Scientist: A loop phenylalanine stands out at this site on the addiction module toxin RelE, from candidate phyla bacteria.

The target is MNFDTAHDFERDCKRLAKRYRSLEEDIGELKKVLALFPIGNGKHFATLVETDMVKIVKARLFCRYLKGSSLRVIYAYNEEAEHINFIELYFKGDQEMEDETRIKAYLKI

The starting minibinder is NALAEALALFEDIFGDDIEGFIYFMYYNLGDISPEQAEVLLGFAEDGDITFEELAEKMEENEEEFPDFDFDEFSEELFELYFSLQ

Predicted structure:
């Protein structure tokens, strides 16, 4: 599994890491889980968009510092390329929903 | 012991990474709360435990897992393991 991050995701991480000291570790643990089961199953994952090539997934990120899952990660999964691209990270208290413009830009629509 | 057998299957995937396995269970099994994930991670932090010892810790602390049927949980673990094959 190959992982990449969008520039906007990296900016989100830098901003949120000031509030959540475990964030880098929490993302690292999520990457290990996604390497084995990239779509996930159950209440922590929702497929937002599905195309022939790519699935856009929203995951509830477990945060050790918060002892909870109030953070959201948006990623794109391409099965043939074995590739995950992280698009957005946000705190549910700051933002109720994902930024659809980032998803549309990734999908070129 | 069904729980110990089910957990031990994941050793061929996770090796000695018990913490990584606990995160994997949390994300992919719907029955583990954030609080219960912290309890499980606490067991791993007490030392280098085996998958069998993790099962023993869970069974010794049933009060932390009041909604768990360990036989049913073990079946879910078996299904999850074989879905990765």
């Amino acid at each position: 599994m190959n992982f990449d991050t969008a520039h906007d995701f990296e900016r989100d991480c830098k901003r949120l890491a000031k509030r959540y000291r475990s964030l880098e570790e929490d993302i690292g643990e999520l990457k290990k889980v996604l390497a084995l089961f990239p779509i996930g199953n159950g209440k922590h994952f929702a497929t937002l968009v599905e195309t022939d090539m790519v699935k856009i997934v929203k995951a509830r990120l477990f945060c050790r510092y918060l002892k909870g899952s109030s953070l959201r990660v948006i990623y794109a999964y391409n099965e043939e390329a074995e590739h995950i691209n992280f698009i957005e990270l946000y705190f549910k208290g700051d933002q109720e929903m994902e930024d659809e413009t980032r998803i549309k830009a990734y999908l070129k629509i | 012991n069904a729980l110990a057998e089910a957990l031990a299957l994941f050793e061929d995937i996770f090796g000695d990474d018990i913490e990584g396995f606990i995160y994997f269970m949390y994300y992919n099994l719907g029955d583990i709360s954030p609080e219960q994930a912290e309890v499980l991670l606490g067991f791993a932090e007490d030392g280098d435990i085996t998958f069998e010892e993790l099962a023993e810790k869970m069974e010794e602390n049933e009060e932390e897992f009041p909604d768990f049927d360990f036989d049913e949980f073990s079946e879910e673990l078996f299904e999850l393991y074989f879905s990765l094959q």

Colleague: That is target Phe62, which meets binder helices 2 and 3. Every structure here is modelled, and every effect comes from comparing predicted interfaces, not from measurement.

Scientist: What does the binder mutant Y23F/A37M/V39E/E45A do?

Colleague: Tyr23 in helix 2 touches target Glu29 and Phe62. In helix 3, Ala37 touches Phe62, Val39 has no stable contact, and Glu45 pairs with target Arg64. The mutant is predicted to be neutral and is not kept. Phe23 and Met37 preserve the old packing, and Phe23 also reaches Arg64, perhaps offsetting lost salt bridges to that arginine.

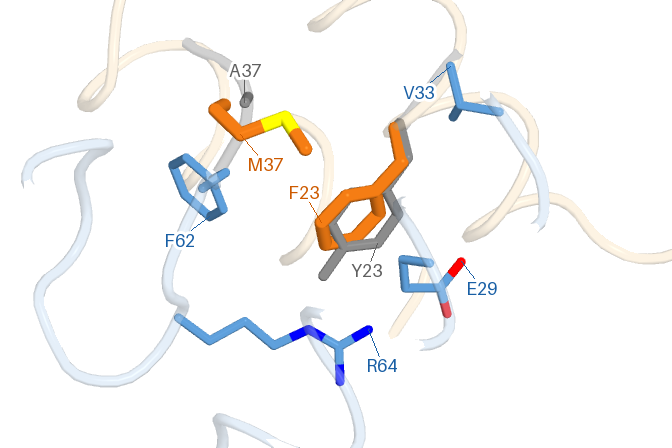
Y23F and A37M near target Glu29, Phe62 and Arg64, with old side chains gray, new ones orange and target residues blue. The close-ups each come from a single predicted structure, whose polar contacts are dashed; some don't hold up in repeat predictions, and the text doesn't count them.

Scientist: And Y23Q/F24M/Y27L/L80D?

Colleague: Besides Tyr23, this replaces Phe24, against target Val33 and Leu36, and helix 5's Leu80, against target Phe37. It also replaces Tyr27, which meets target Leu30, Val33 and Phe45 and hydrogen-bonds to the Phe62 backbone. Computed binding goes down sharply. No reliable arrangement emerges, possibly because so much hydrophobic surface disappears together.

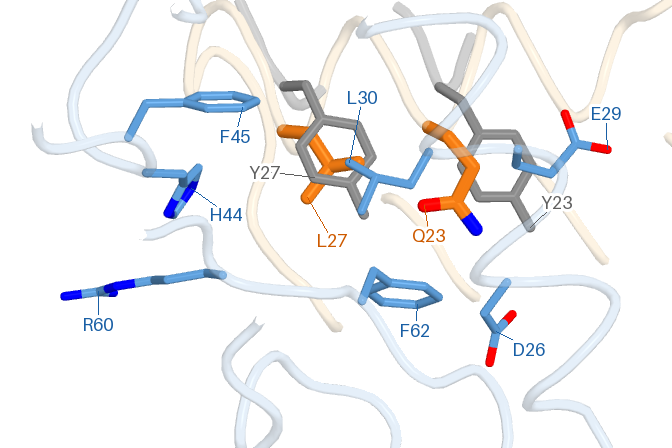
Y27L and Y23Q near target Glu29, Leu30, Phe45 and Phe62.

Scientist: What about F14L/D17Y/Y26A/E38K?

Colleague: Phe14 in helix 1 touches target Leu36, and Tyr26 lies against target His44 and Phe62. Binder Asp17 and Glu38 form salt bridges with target Lys32 and Arg64, respectively. This is predicted to be very damaging. The binder cannot be placed confidently; lost ring packing and a lysine facing positive charges are plausible causes.

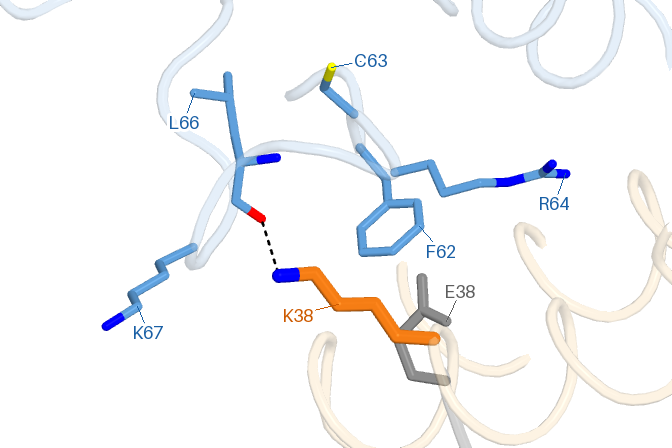
E38K near target Phe62, Arg64 and Lys67.

Scientist: How does G30D/S83Q fare?

Colleague: Gly30, in the loop after helix 2, grazes target Lys43, while Ser83 in helix 5 has no lasting contact. Predicted binding is improved, making this the running best. Asp30 settles against target Gly42 and Lys43 and hydrogen-bonds to the latter's backbone. Gln83 only brushes target Phe37, so the loop may matter more, though neither mutation is tested alone.

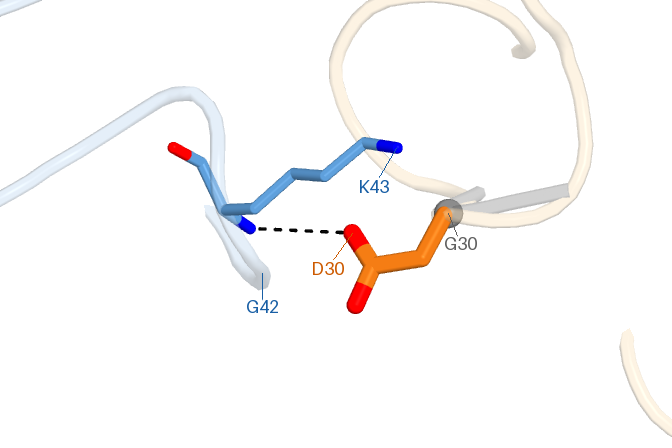
G30D beside target Gly42 and Lys43.

Scientist: And E19Q/G20S, in helix 2?

Colleague: Glu19 pairs with target Arg64 but sits near the target's acidic Glu25 and Glu29. Gly20 hardly reaches Glu29. The pair is predicted to be beneficial and is carried forward. Both new residues hydrogen-bond to Glu29, and Ser20 also to target Lys32. Trading charge repulsion for neutral donors probably suits this acidic patch.

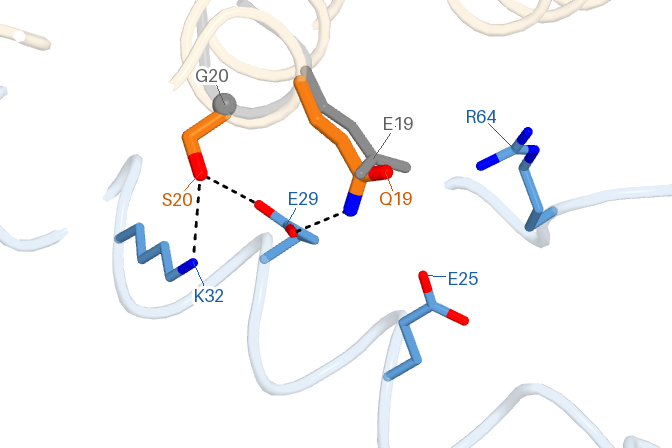
E19Q and G20S among target Glu25, Glu29, Lys32 and Arg64.

Scientist: What happens with just Y27L/L80D?

Colleague: Tyr27 sits among target Leu30, Val33, Phe45 and Phe62, and Leu80 covers target Phe37. Predicted binding is greatly reduced. Leu27 retains much of the packing but loses Phe62, having no hydroxyl for its backbone, while Asp80 leaves Phe37 and skims target Asn41. Either loss could be responsible.

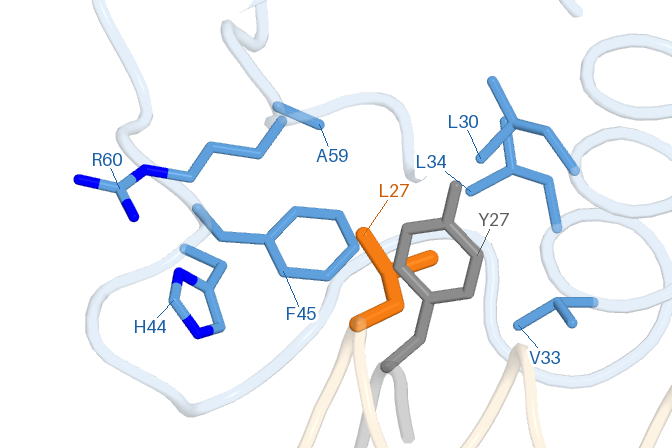
Y27L near target Leu30, Val33 and Phe45.

Scientist: What of Q19V/Y23K?

Colleague: Gln19 hydrogen-bonds to target Glu29, and Tyr23 rests on that glutamate and target Phe62. The mutant is predicted to be strongly deleterious. Val19 loses steady contact, whereas Lys23 keeps the tyrosine's neighbours. Valine cannot supply the hydrogen bond, and a flexible lysine may replace a ring poorly.

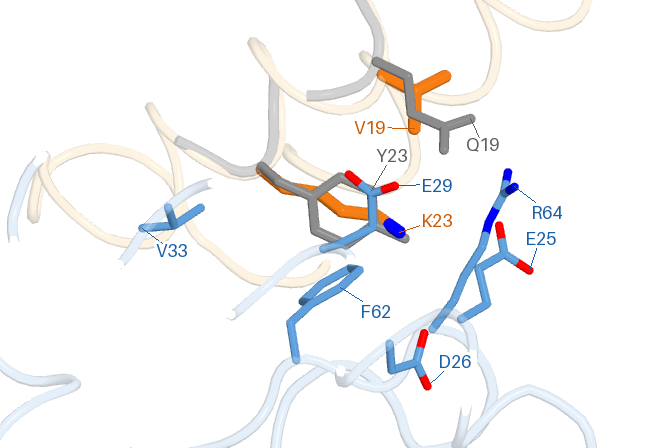
Y23K and Q19V near target Glu25, Glu29 and Phe62.

Scientist: And Q19D/N28G/D30G?

Colleague: Gln19 bonds to target Glu29, Asn28 touches target Phe37, and Asp30 holds target Lys43. Computed binding goes down steeply. Asp19 pairs with target Arg64 and the Gly28 backbone bonds to target Asn41, but Gly30 makes only glancing contacts and binder Glu38 loses its salt bridge. The glycines may loosen the end of helix 2.

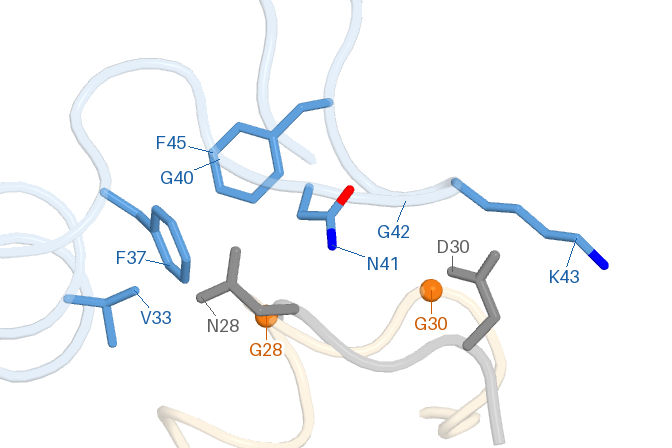
D30G and N28G near target Phe37, Asn41 and Lys43.

Scientist: What does Y27W/D30T/E38Y do?

Colleague: Binder Tyr27, Asp30 and Glu38 hydrogen-bond to the target backbone at Phe62, Lys43 and Tyr65, respectively. Replacing them is predicted to be highly damaging. There is no dependable complex to inspect, but the larger rings may not fit where those bonds form.

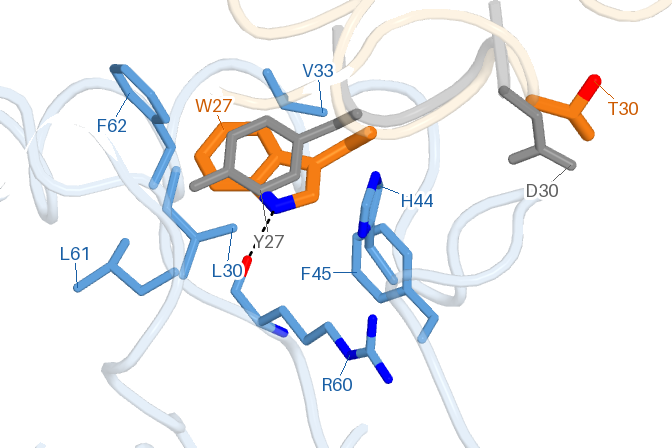
Y27W and D30T near target Val33, His44, Phe45 and Phe62.

Scientist: How about F14R/Q19H/L41P?

Colleague: Phe14 touches target Leu36, Gln19 bonds to target Glu29, and Leu41 lies against target Phe62 and Arg64. Predicted binding is reduced by a wide margin. His19 bonds to Arg64, but Arg14 and Pro41 scarcely meet the target. Proline probably distorts helix 3, and arginine seems a poor partner for Leu36.

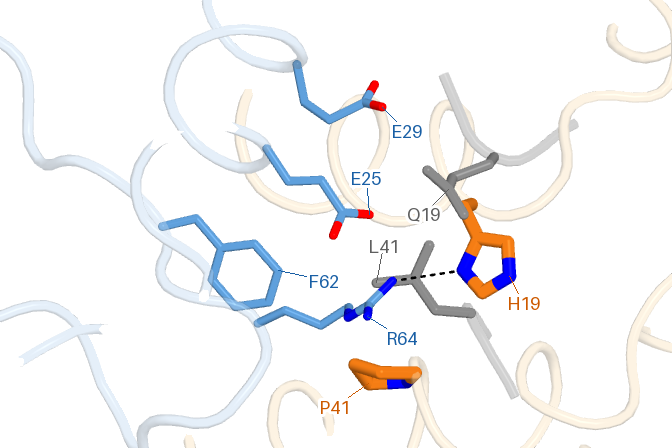
Q19H and L41P near target Glu29, Phe62 and Arg64.

Scientist: And D17E/Y26Q/L80P?

Colleague: Loop residue Asp17 pairs with target Lys32, Tyr26 meets target His44 and Phe62, and Leu80 meets target Phe37. This is predicted to be severely deleterious, and the binder's placement becomes uncertain. Removing the ring and putting proline in helix 5 could both contribute.

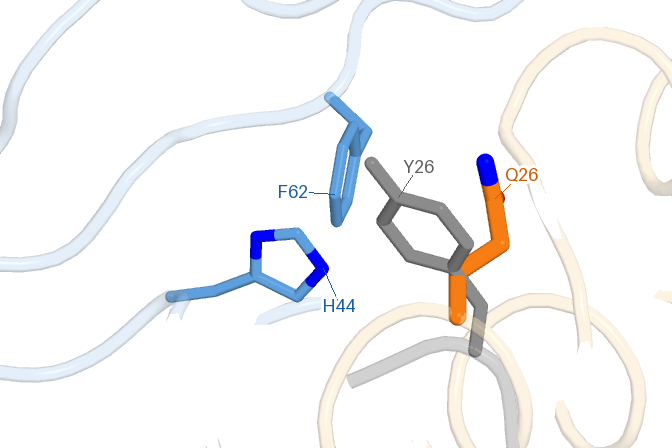
Y26Q beside target His44 and Phe62.

Scientist: What comes of Q19K/D30G/I32L?

Colleague: Gln19 bonds to target Glu29 and Asp30 to target Lys43, while Ile32 in the binder's loop has no regular partner. Computed binding goes down. Lys19 pairs with target Glu25 but approaches the target's positive Arg64, and Gly30 loses the Lys43 bonds. Repulsion and a looser loop may outweigh the new salt bridge.

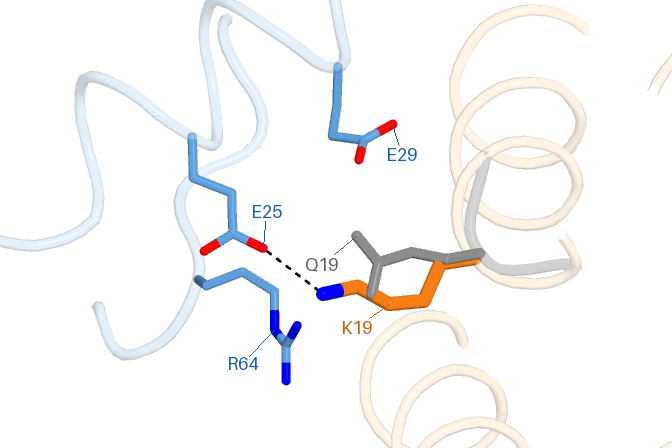
Q19K among target Glu25, Glu29 and Arg64.

Scientist: And S20A/F24H?

Colleague: Ser20 bonds to target Glu29 and Lys32, and Phe24 covers target Val33, Leu36 and Phe37. The mutant is predicted to be tolerated, with no clear gain, so the running best stays. Ala20 gives up the bonds, suggesting they are dispensable. His24 still meets Val33 and Leu36, so another flat ring may suffice.

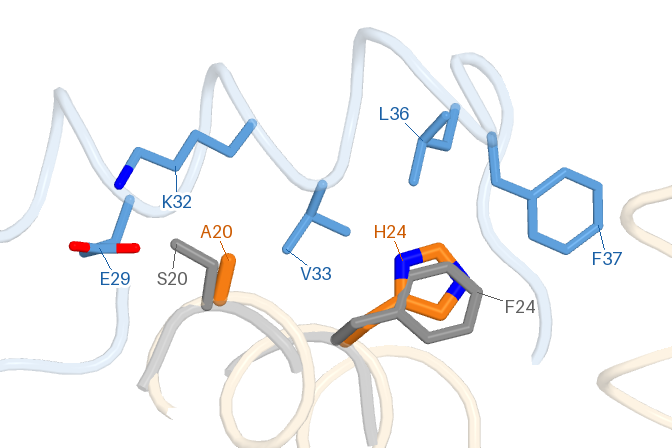
F24H and S20A near target Glu29, Lys32, Val33 and Leu36.

Scientist: What about Y27R/E38V?

Colleague: Tyr27 occupies the hydrophobic patch around target Phe45. Glu38 contacts target Phe62, Arg64 and the Tyr65 backbone. Predicted binding is drastically reduced, with no trustworthy docking. Arginine would probably bury a charge, and valine's side chain cannot hydrogen-bond.

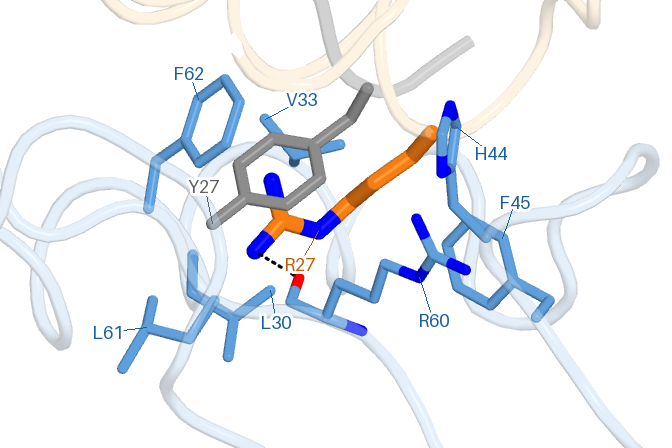
Y27R near target Leu30, Val33, Phe45 and Phe62.

Scientist: How does P34A/E38N/E45D fare, all in helix 3?

Colleague: Pro34 touches target Gly68, while Glu38 and Glu45 each engage target Arg64 and Tyr65. This is predicted to be advantageous and becomes the running best. Ala34 rests on target Phe62 and Lys67, Asn38 bonds to the target backbone at Tyr65 and Leu66, and Asp45 keeps the Arg64 salt bridge. Binder Gln19 and Tyr23 also gain hydrogen bonds to target Arg64 and Asp26, respectively. Shorter side chains may let the helix fit the target loop more closely.

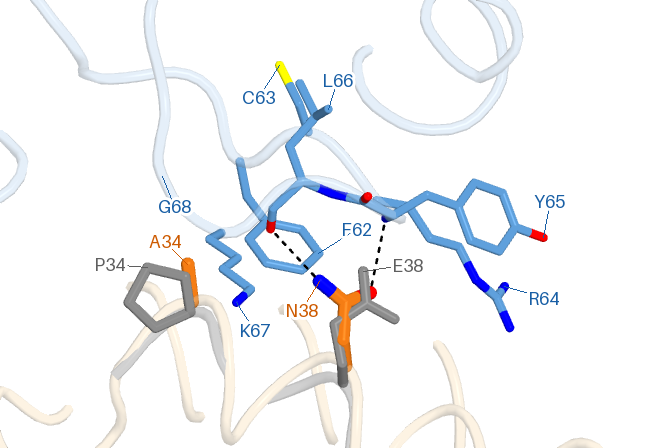
E38N and P34A along the target loop from Phe62 to Gly68.

Scientist: And S20Y/A34F/N38Q?

Colleague: Ser20 bonds to target Glu29 and Lys32, while Ala34 and Asn38 hold the loop just described. Computed binding goes down. Tyr20 meets target Lys32 and Val33, and Phe34 and Gln38 contact more of the loop, but binder Ile13 and Asp30 lose packing against target Leu36 and Lys43. The extra bulk may shift the binder.

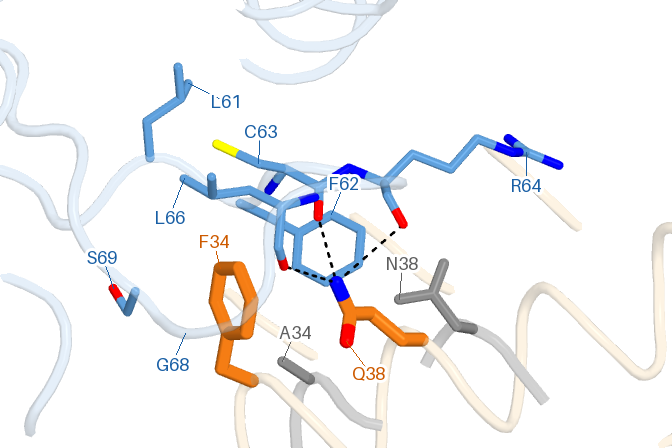
A34F and N38Q near target Phe62, Cys63, Arg64 and Leu66.

Scientist: What does I32L/D46E/P66S/F68I do?

Colleague: Binder Asp46 is in helix 3 and the others are in loops; none consistently touches the target. The mutant is predicted to be beneficial and is kept. The new residues make no steady contacts either, so the contacts do not explain the gain.

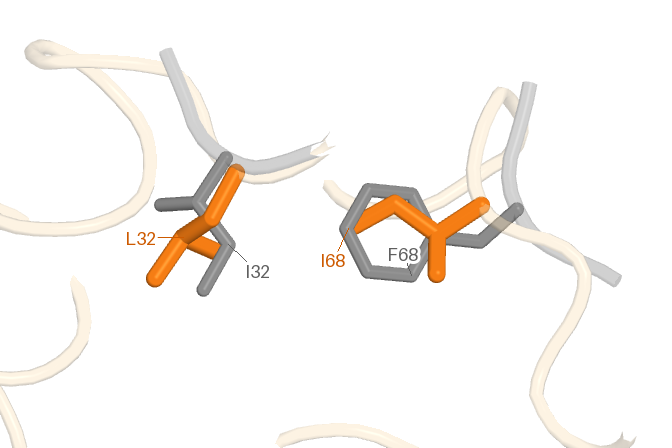
I32L and F68I, with no target residue near enough to draw.

Scientist: And S20N/L80V?

Colleague: Ser20 bonds to target Glu29 and Lys32, and Leu80 leans on target Phe37. Predicted binding is reduced. Asn20 still bonds to Glu29 but only rests against Lys32. Val80 hardly reaches Phe37, which also loses its packing with binder Asn28. Valine may be too short, or asparagine too large.

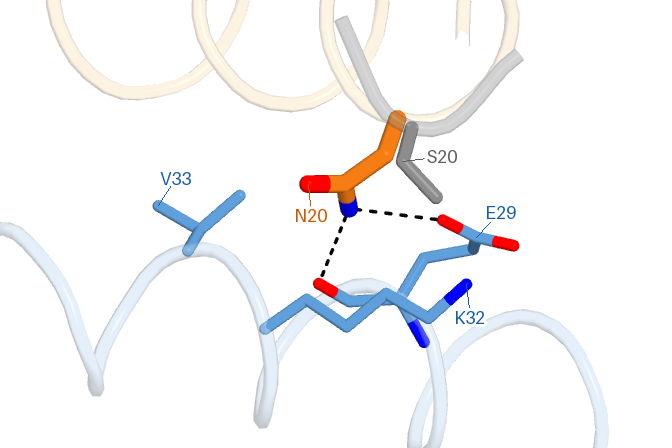
S20N near target Glu29, Lys32 and Val33.

Scientist: Which design is best overall?

Colleague: The one combining G30D/S83Q, E19Q/G20S, P34A/E38N/E45D and I32L/D46E/P66S/F68I. Its predicted binding is greatly improved over the start, and its interface is modelled with confidence.

Its sequence is NALAEALALFEDIFGDDIQSFIYFMYYNLDDLSAEQANVLLGFADEGDITFEELAEKMEENEEEFSDIDFDEFSEELFELYFQLQ

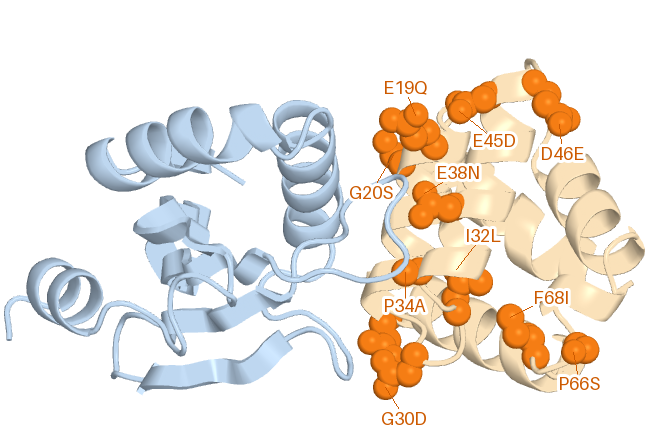
The final complex, with the target pale blue, the binder pale orange and side chains changed from the start as orange spheres.

Scientist: So what does this target want from a binder?

Colleague: The predictions favor an aromatic face on helix 2. Binder Tyr27 joins hydrophobic packing to a hydrogen bond with the target's Phe62 backbone, while Tyr23 and Tyr26 also lie against Phe62. Binder Phe14, Phe24 and Leu80 cover target Leu36 and Phe37. Phenylalanine at 23 and histidine at 24 appear tolerable.

Around that core, they favor a neutral amide at binder position 19, between opposite target charges, and small residues at 20 and 34. Binder Asp30 and Asn38 bond to target backbone, and Asp45 pairs with target Arg64.

They disfavor mutants that remove the core rings, put charge at 19, add bulk at 20, 34 and 38, return glycine to 30, or place proline at 41 or 80. Because the mutations come in groups, each preference for a single position remains an inference.